The target is a YkgJ family cysteine cluster protein from Desulfurella.

Target sequence: MCKKHLDFSYSFDDSYCKICKGYCCRGDGYVFLTQSDIEDIAAYLNLEKEQFLQTYTGKFYDKVTLANIKVNGEYTCCFLDKEGLCEIYPKRPIQCRTFPFWESMKNFSLEDLNQLCPAILKK

Starting binder: NEKKEAKEKFKKRLERMKKLIKENEDEFAIFLIQKFEKIIEELEKTGKEDSEEARKRALRIFFIFMKFIQVENQ

Structure prediction before any mutation:
Amino acid sequence: MCKKHLDFSYSFDDSYCKICKGYCCRGDGYVFLTQSDIEDIAAYLNLEKEQFLQTYTGKFYDKVTLANIKVNGEYTCCFLDKEGLCEIYPKRPIQCRTFPFWESMKNFSLEDLNQLCPAILKK
Amino acid sequence: NEKKEAKEKFKKRLERMKKLIKENEDEFAIFLIQKFEKIIEELEKTGKEDSEEARKRALRIFFIFMKFIQVENQ
């Protein structure tokens, strides 16, 4: 299904996600968490905030991120299952919920956008 | 021509990162820009601007920056 956003020059065809098996969740990509993300995901998993932080997060510099695990030599988001699905999809972080329609990428060339995700298409 | 093309892409990306910096920006964003600059300087010094490994290192930092800026603006 092709998704569009009025303020962006590109669209996103999520039918490619069945093929790519979570490309955006692999390759040493960090998922940065807001305080709301931490609270919402901890509640979804029925964990205290501190238990969630200890088990499922790490830091890059001084920023809290989802933990990565090594799968076949590649660091991968701890919530990506072997079927390529996100175990916390309904409460996935804002970074993931807004992808690929990020204001920081609004004026990127299609070439640059496709380095992030091959499912991004020219409108 | 591949080295020239690679240099121009690095320059465009660095300029993009700098344009996204706000007043009183988080030190992490500044750190990422400096790290990107250092990678580019090293590549120019060694003449390896078009190597696959060098492009991957630079792109990784660039996209980490873009992810952080997006989350910061939420």

All structures and outcomes here are computational predictions, not experimental measurements.

Trial 1 makes the replacement M66L in the binder's third helix, where methionine contacts target S104 and F108. How does it fare against the starting design, our first baseline?

Result: About equally, by prediction, so it is not kept. Leucine, similarly hydrophobic, preserves these contacts, including a backbone hydrogen bond to S104.

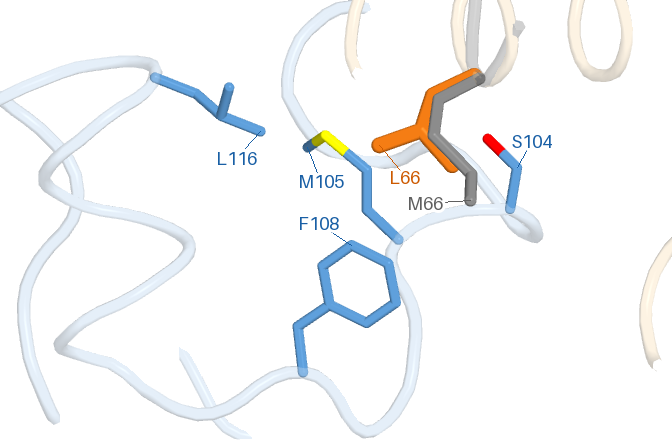
M66L near target S104 and F108, with the old side chain gray, the new one orange and target residues blue. Here and below, any dashes link polar atoms that lie close in one sampled model; a bond that most other predictions lack is treated as absent in the text.

Trial 2 combines F63M, M66L and K67A in helix 3. Binder F63 touches target Q115 and L116, M66 touches S104 and F108, and K67 touches F32, Q95 and W102. Is this variant worse at binding?

Result: No, it is predicted better and becomes the baseline. M63 keeps target L116, L66 meets W102, M105 and F108, and A67 retains lysine's partners. Removing a charge from this largely aromatic patch may help, but no single replacement can be credited.

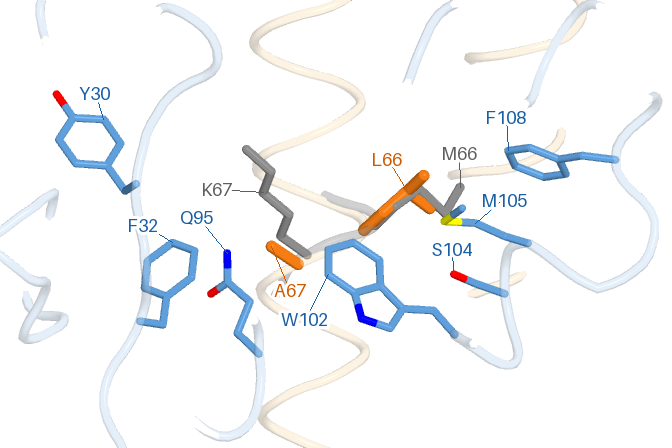
K67A and M66L near target F32, Q95, W102 and F108.

Trial 3 tries V71S late in helix 3, where valine rests on target F32 and Q95. Is this predicted to be the better binder?

Result: No, far worse. Serine only grazes F32, probably being too small and polar to replace valine's packing.

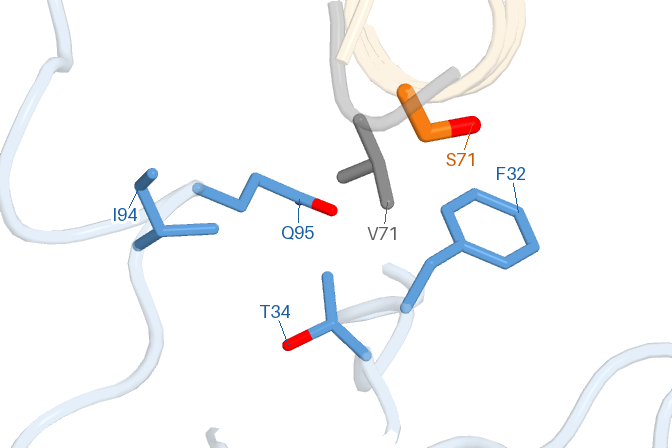
V71S beside target F32 and Q95.

Trial 4 replaces the same valine with histidine. Should V71H be considered a gain in binding?

Result: No, a large loss is predicted. Histidine touches target F32 and T34 but leaves Q95, suggesting that its ring fits the site poorly.

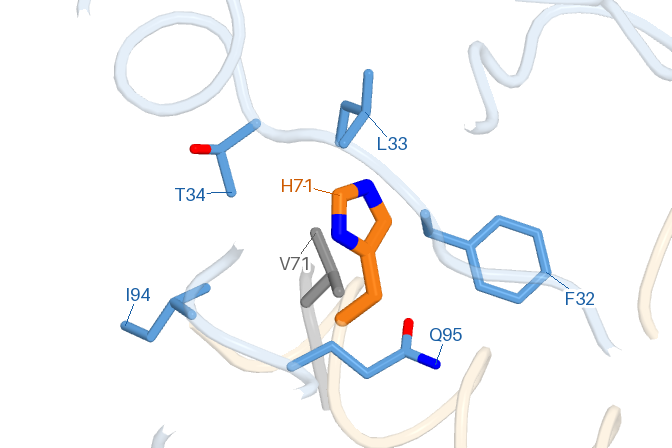
V71H among target F32, T34 and Q95.

Trial 5 combines K9R, L20M and A67K. In helix 1, K9 brushes target E111 and Q115, and L20 touches S104; A67 meets F32, Q95 and W102. What happens to affinity?

Result: Predicted affinity falls. R9 has no lasting contact, while M20 and K67 keep the same partners. The restored charge at 67 could be responsible, but is not tested alone.

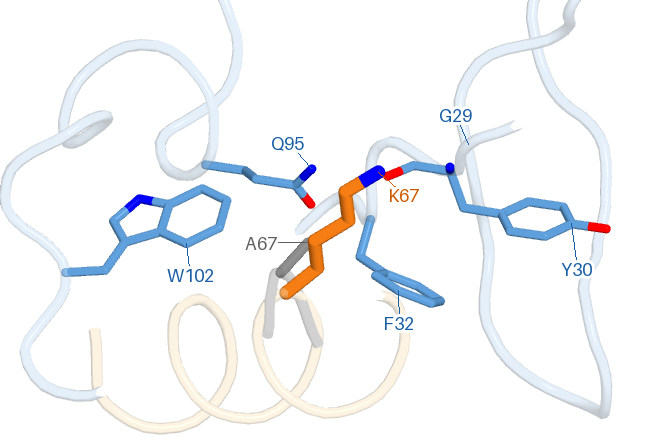
A67K near target F32, Q95 and W102.

Trial 6 combines K9M, R16K and V71H. Binder K9 skims target E111 and Q115, R16 touches F108 and forms a salt bridge with D112, and V71 contacts F32 and Q95. Does this help or hurt?

Result: It hurts predicted binding greatly. The binder shifts, M9 and K16 make no stable contacts, and H71 again meets target F32 and T34. Given trial 4, histidine alone could explain the loss.

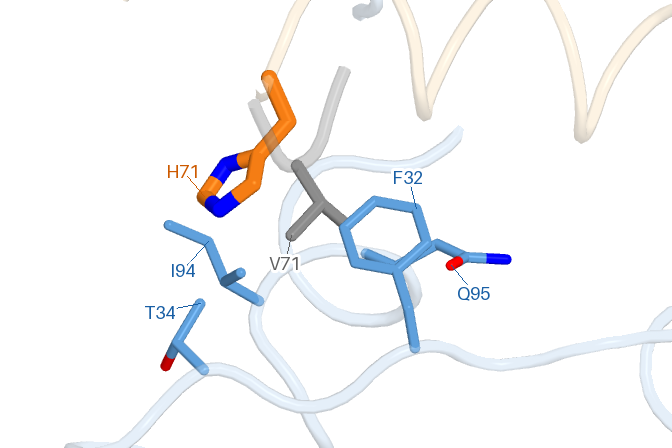
V71H with target F32, T34 and Q95.

Trial 7 makes R13M in helix 1, where arginine hydrogen-bonds to target Q115. How does it fare?

Result: Better, by prediction, and it becomes the baseline. Methionine hardly reaches Q115, but binder L59 now touches it, and binder M63 gains target W102. Helix 3 may settle more closely, though residue 13's own contacts do not explain the gain.

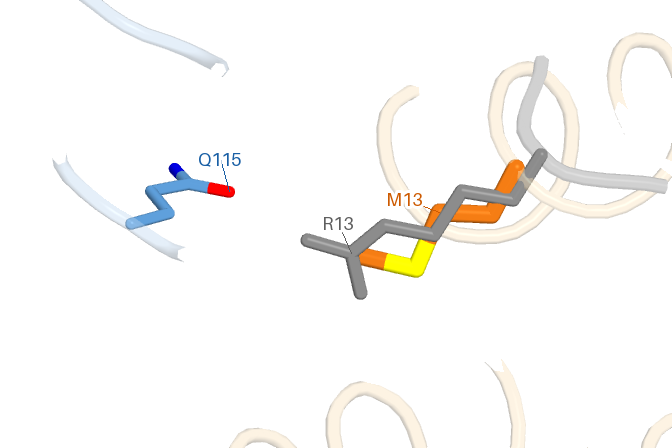
R13M beside target Q115.

Trial 8 makes F31Y in helix 2, where phenylalanine lies against target Y61. Is binding worse?

Result: No, the predictions are comparable, and the baseline stands. Tyrosine keeps the ring contact, and its hydroxyl apparently adds little.

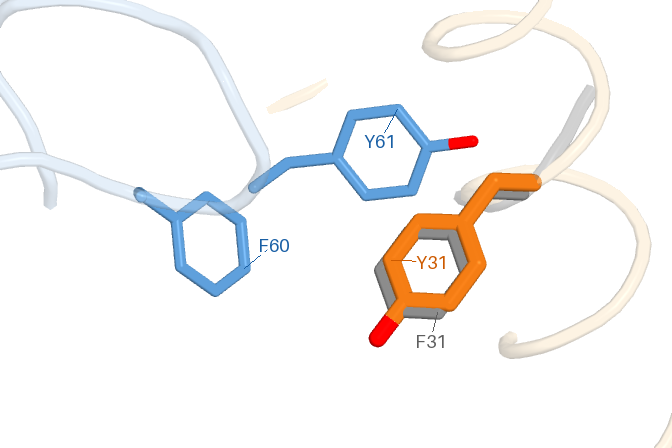
F31Y near target F60 and Y61.

Trial 9 combines R16K, F68V and V71H. Binder R16 contacts target F108 and D112, F68 in helix 3 contacts F32 and K63, and V71 contacts F32 and Q95. Is this the better binder?

Result: No, it is predicted far worse. K16 keeps target F108 but trades the salt bridge for a hydrogen bond to N107's backbone. V68 retains only F32, and H71 meets F32, T34 and K63. Histidine is again a likely contributor.

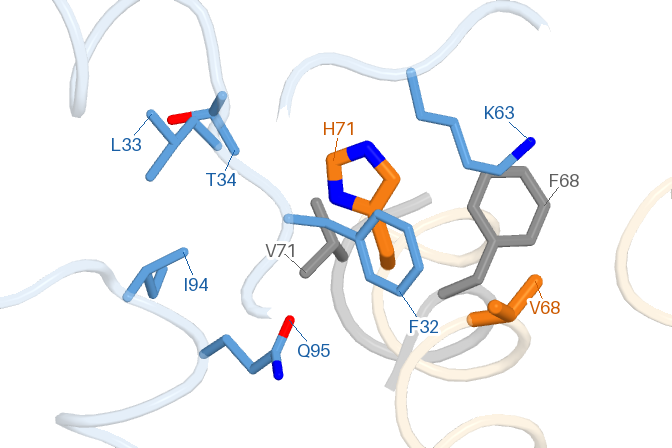
V71H and F68V around target F32, T34 and K63.

Trial 10 makes K12R in helix 1, where lysine forms a salt bridge with target D112. Does it gain binding?

Result: No, it is predicted neutral and is not kept. Arginine makes the same bridge, so either positive side chain seems to serve.

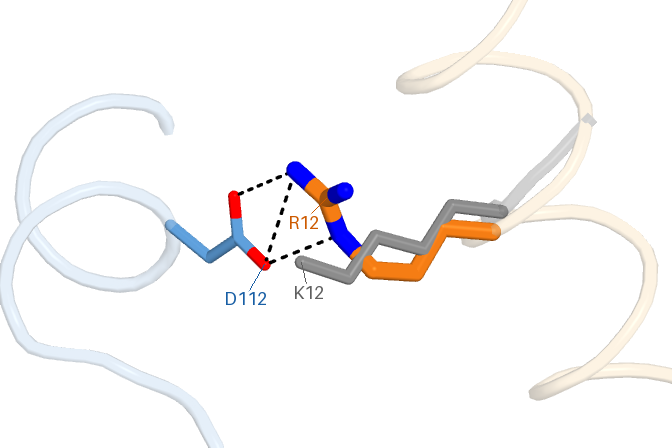
K12R beside target D112.

Trial 11 makes I64D in helix 3, where isoleucine nestles against target Y30 and F32. What does it do to affinity?

Result: It lowers predicted affinity. Aspartate still touches Y30 and hydrogen-bonds to its backbone, but loses F32. That bond probably cannot repay placing a charge where hydrophobic packing was.

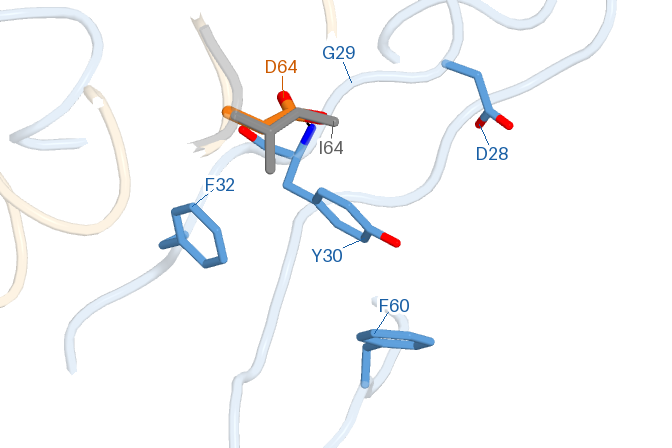
I64D near target Y30 and F32.

Trial 12 combines F28A, F31Y and R60K. In helix 2, F28 spans target F32, F60, Y61 and K63, and F31 touches Y61; in helix 3, R60 touches target D28. Does this help or hurt?

Result: It hurts, by prediction. A28 and Y31 both contact target F60 and Y61, while K60 keeps D28 and hydrogen-bonds to the backbone of R26 and G27. These additions seem not to offset removing the ring at binder position 28.

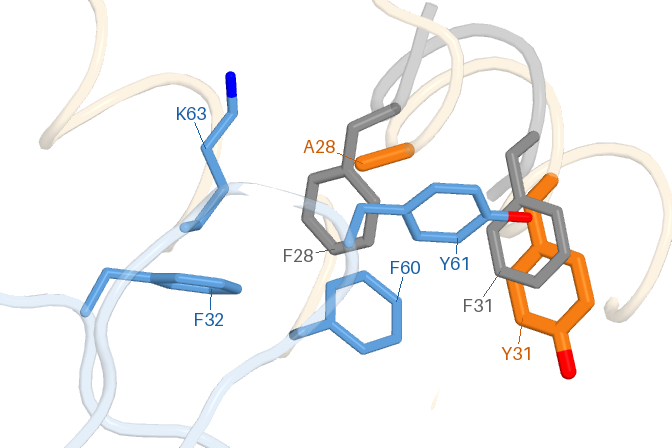
F28A and F31Y near target F32, F60, Y61 and K63.

Trial 13 combines K12I, M13Y and L66R. Binder K12 pairs with target D112, M13 grazes Q115, and L66 sits against W102, M105 and F108. How does the variant fare?

Result: Far worse in the prediction, with no reliable placement on the target. Removing a salt bridge and charging a hydrophobic site are both plausible causes, and the replacements cannot be separated.

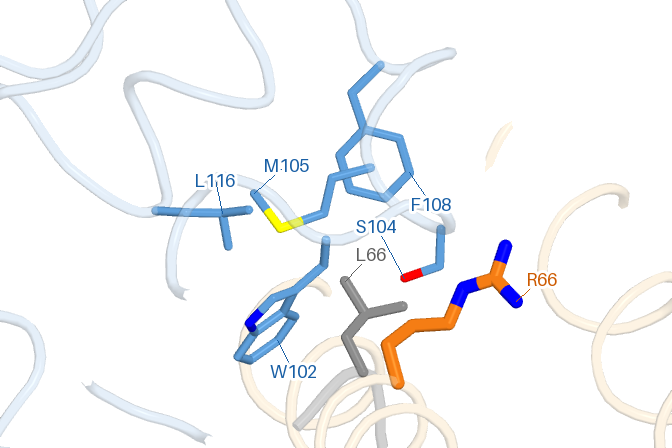
L66R near target W102, M105 and F108.

Trial 14 makes Q70R in helix 3, where glutamine hydrogen-bonds to target T98 and leans on W102. Is binding worse?

Result: Yes, it is predicted far worse. The binding arrangement becomes uncertain, so new contacts cannot be read. Arginine may be too long, or its charge unwelcome.

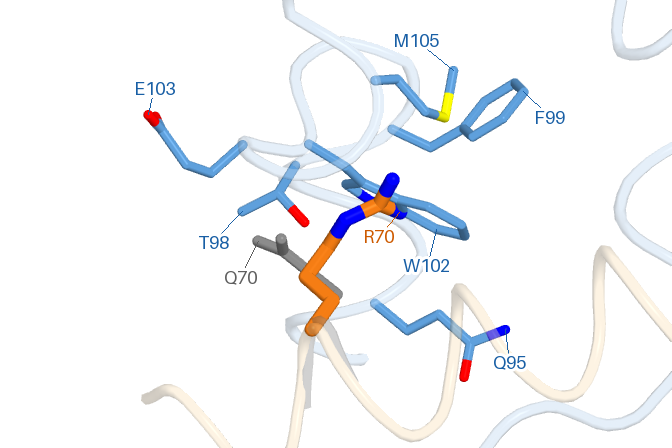
Q70R laid onto the earlier design's pose, near target T98 and W102.

Trial 15 tests R60K alone, at the arginine touching target D28. Is this the better binder?

Result: No, it is predicted comparable and is not kept. Lysine preserves both the contact and the positive charge, which probably makes it an adequate substitute.

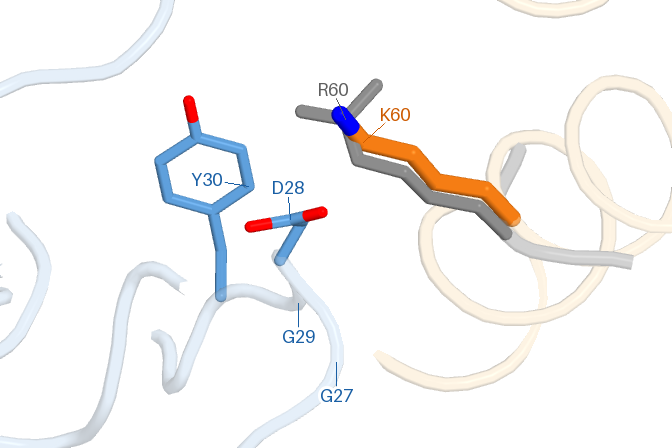
R60K beside target G27 and D28.

Trial 16 combines F28H, F68Y and V71L. All three original residues touch target F32; F28 also meets F60, Y61 and K63, F68 meets K63, and V71 meets Q95. Does this gain binding?

Result: No, a large loss is predicted. H28 hydrogen-bonds to target D62 but loses F32 and K63, while Y68 and L71 retain only F32. Disturbed packing around that ring is a likely cause, though no one replacement can be blamed.

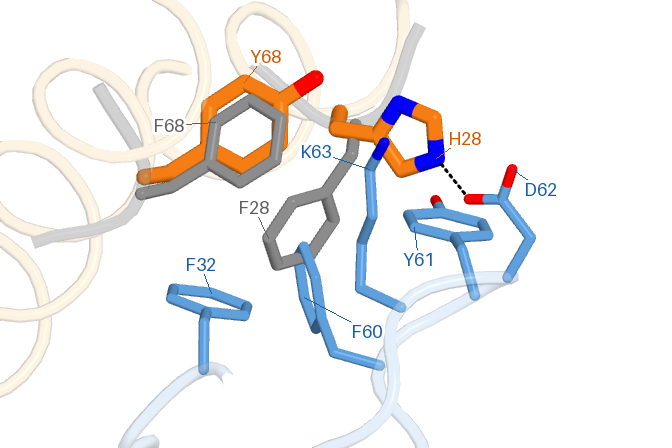
F28H and F68Y near target F32, D62 and K63.

Trial 17 isolates F68V, at the phenylalanine touching target F32 and K63. What does it do to affinity?

Result: Predicted affinity drops. Valine keeps F32 but seems too short to reach K63, and a new salt bridge from binder E72 to that lysine does not make up the loss.

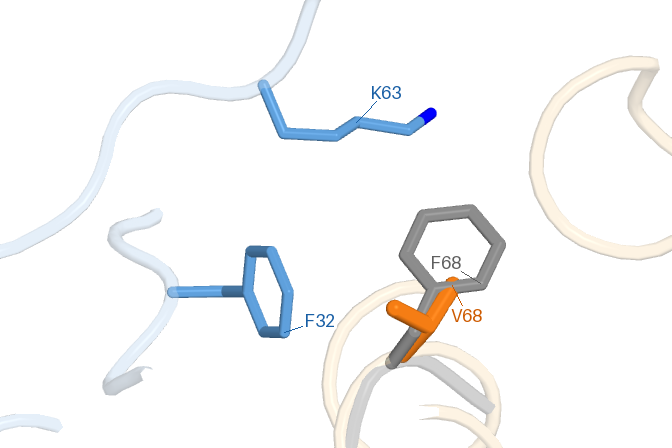
F68V beside target F32 and K63.

Trial 18 isolates F28A, at the ring spanning target F32, F60, Y61 and K63. Does it help or hurt?

Result: It hurts predicted binding. Alanine loses F32 and K63, and although binder neighbours gain contacts with F60 and Y61, they apparently cannot replace the ring. This alone could account for trial 12.

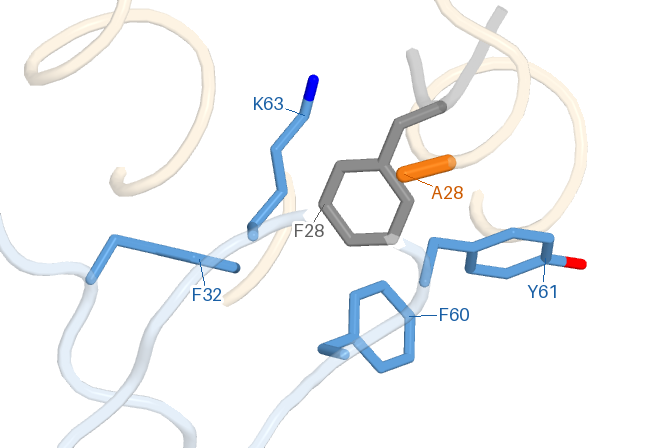
F28A near target F32, F60, Y61 and K63.

Trial 19 tries V71H on the baseline carrying M13, where valine still touches target F32 and Q95. How does it fare?

Result: Far worse, by prediction. Histidine again swaps Q95 for T34, and binder Q70 loses its hydrogen bond to target T98. The site seems to need valine's compact, nonpolar shape.

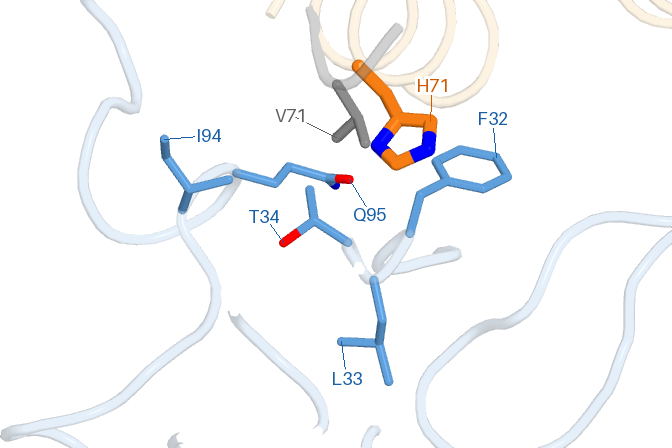
V71H near target F32, T34 and Q95.

The best design comes from trial 7. It carries R13M, F63M, M66L and K67A, and is predicted to bind far better than the start, with a confidently modelled interface.

Final binder: NEKKEAKEKFKKMLERMKKLIKENEDEFAIFLIQKFEKIIEELEKTGKEDSEEARKRALRIFMIFLAFIQVENQ

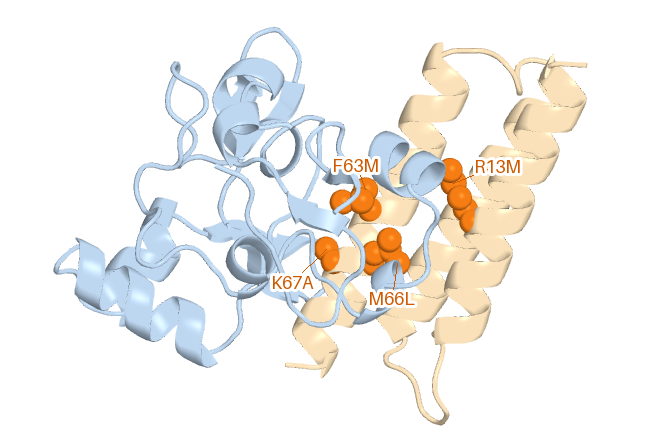
The final complex, with the target pale blue, the binder pale orange and side chains that differ from the start as orange spheres.

The predictions favor a binder that covers target F32 with well-fitted hydrophobic side chains: phenylalanine at binder positions 28 and 68, isoleucine at 64 and valine at 71. Around target W102, they favor M63, L66 and a small A67 as a set, with Q70 hydrogen-bonding to target T98.

At the edges, lysine and arginine serve about equally at binder positions 12 and 60, facing target D112 and D28, as do phenylalanine and tyrosine at 31. The best design also keeps R16 paired with target D112, and methionine is favored over arginine at 13.

The predictions argue against shrinking the rings at binder positions 28 and 68, and against aspartate at 64, arginine at 70, and serine or histidine at 71. Positive charges at 66 and 67 also look risky, though the evidence there comes only from combined replacements.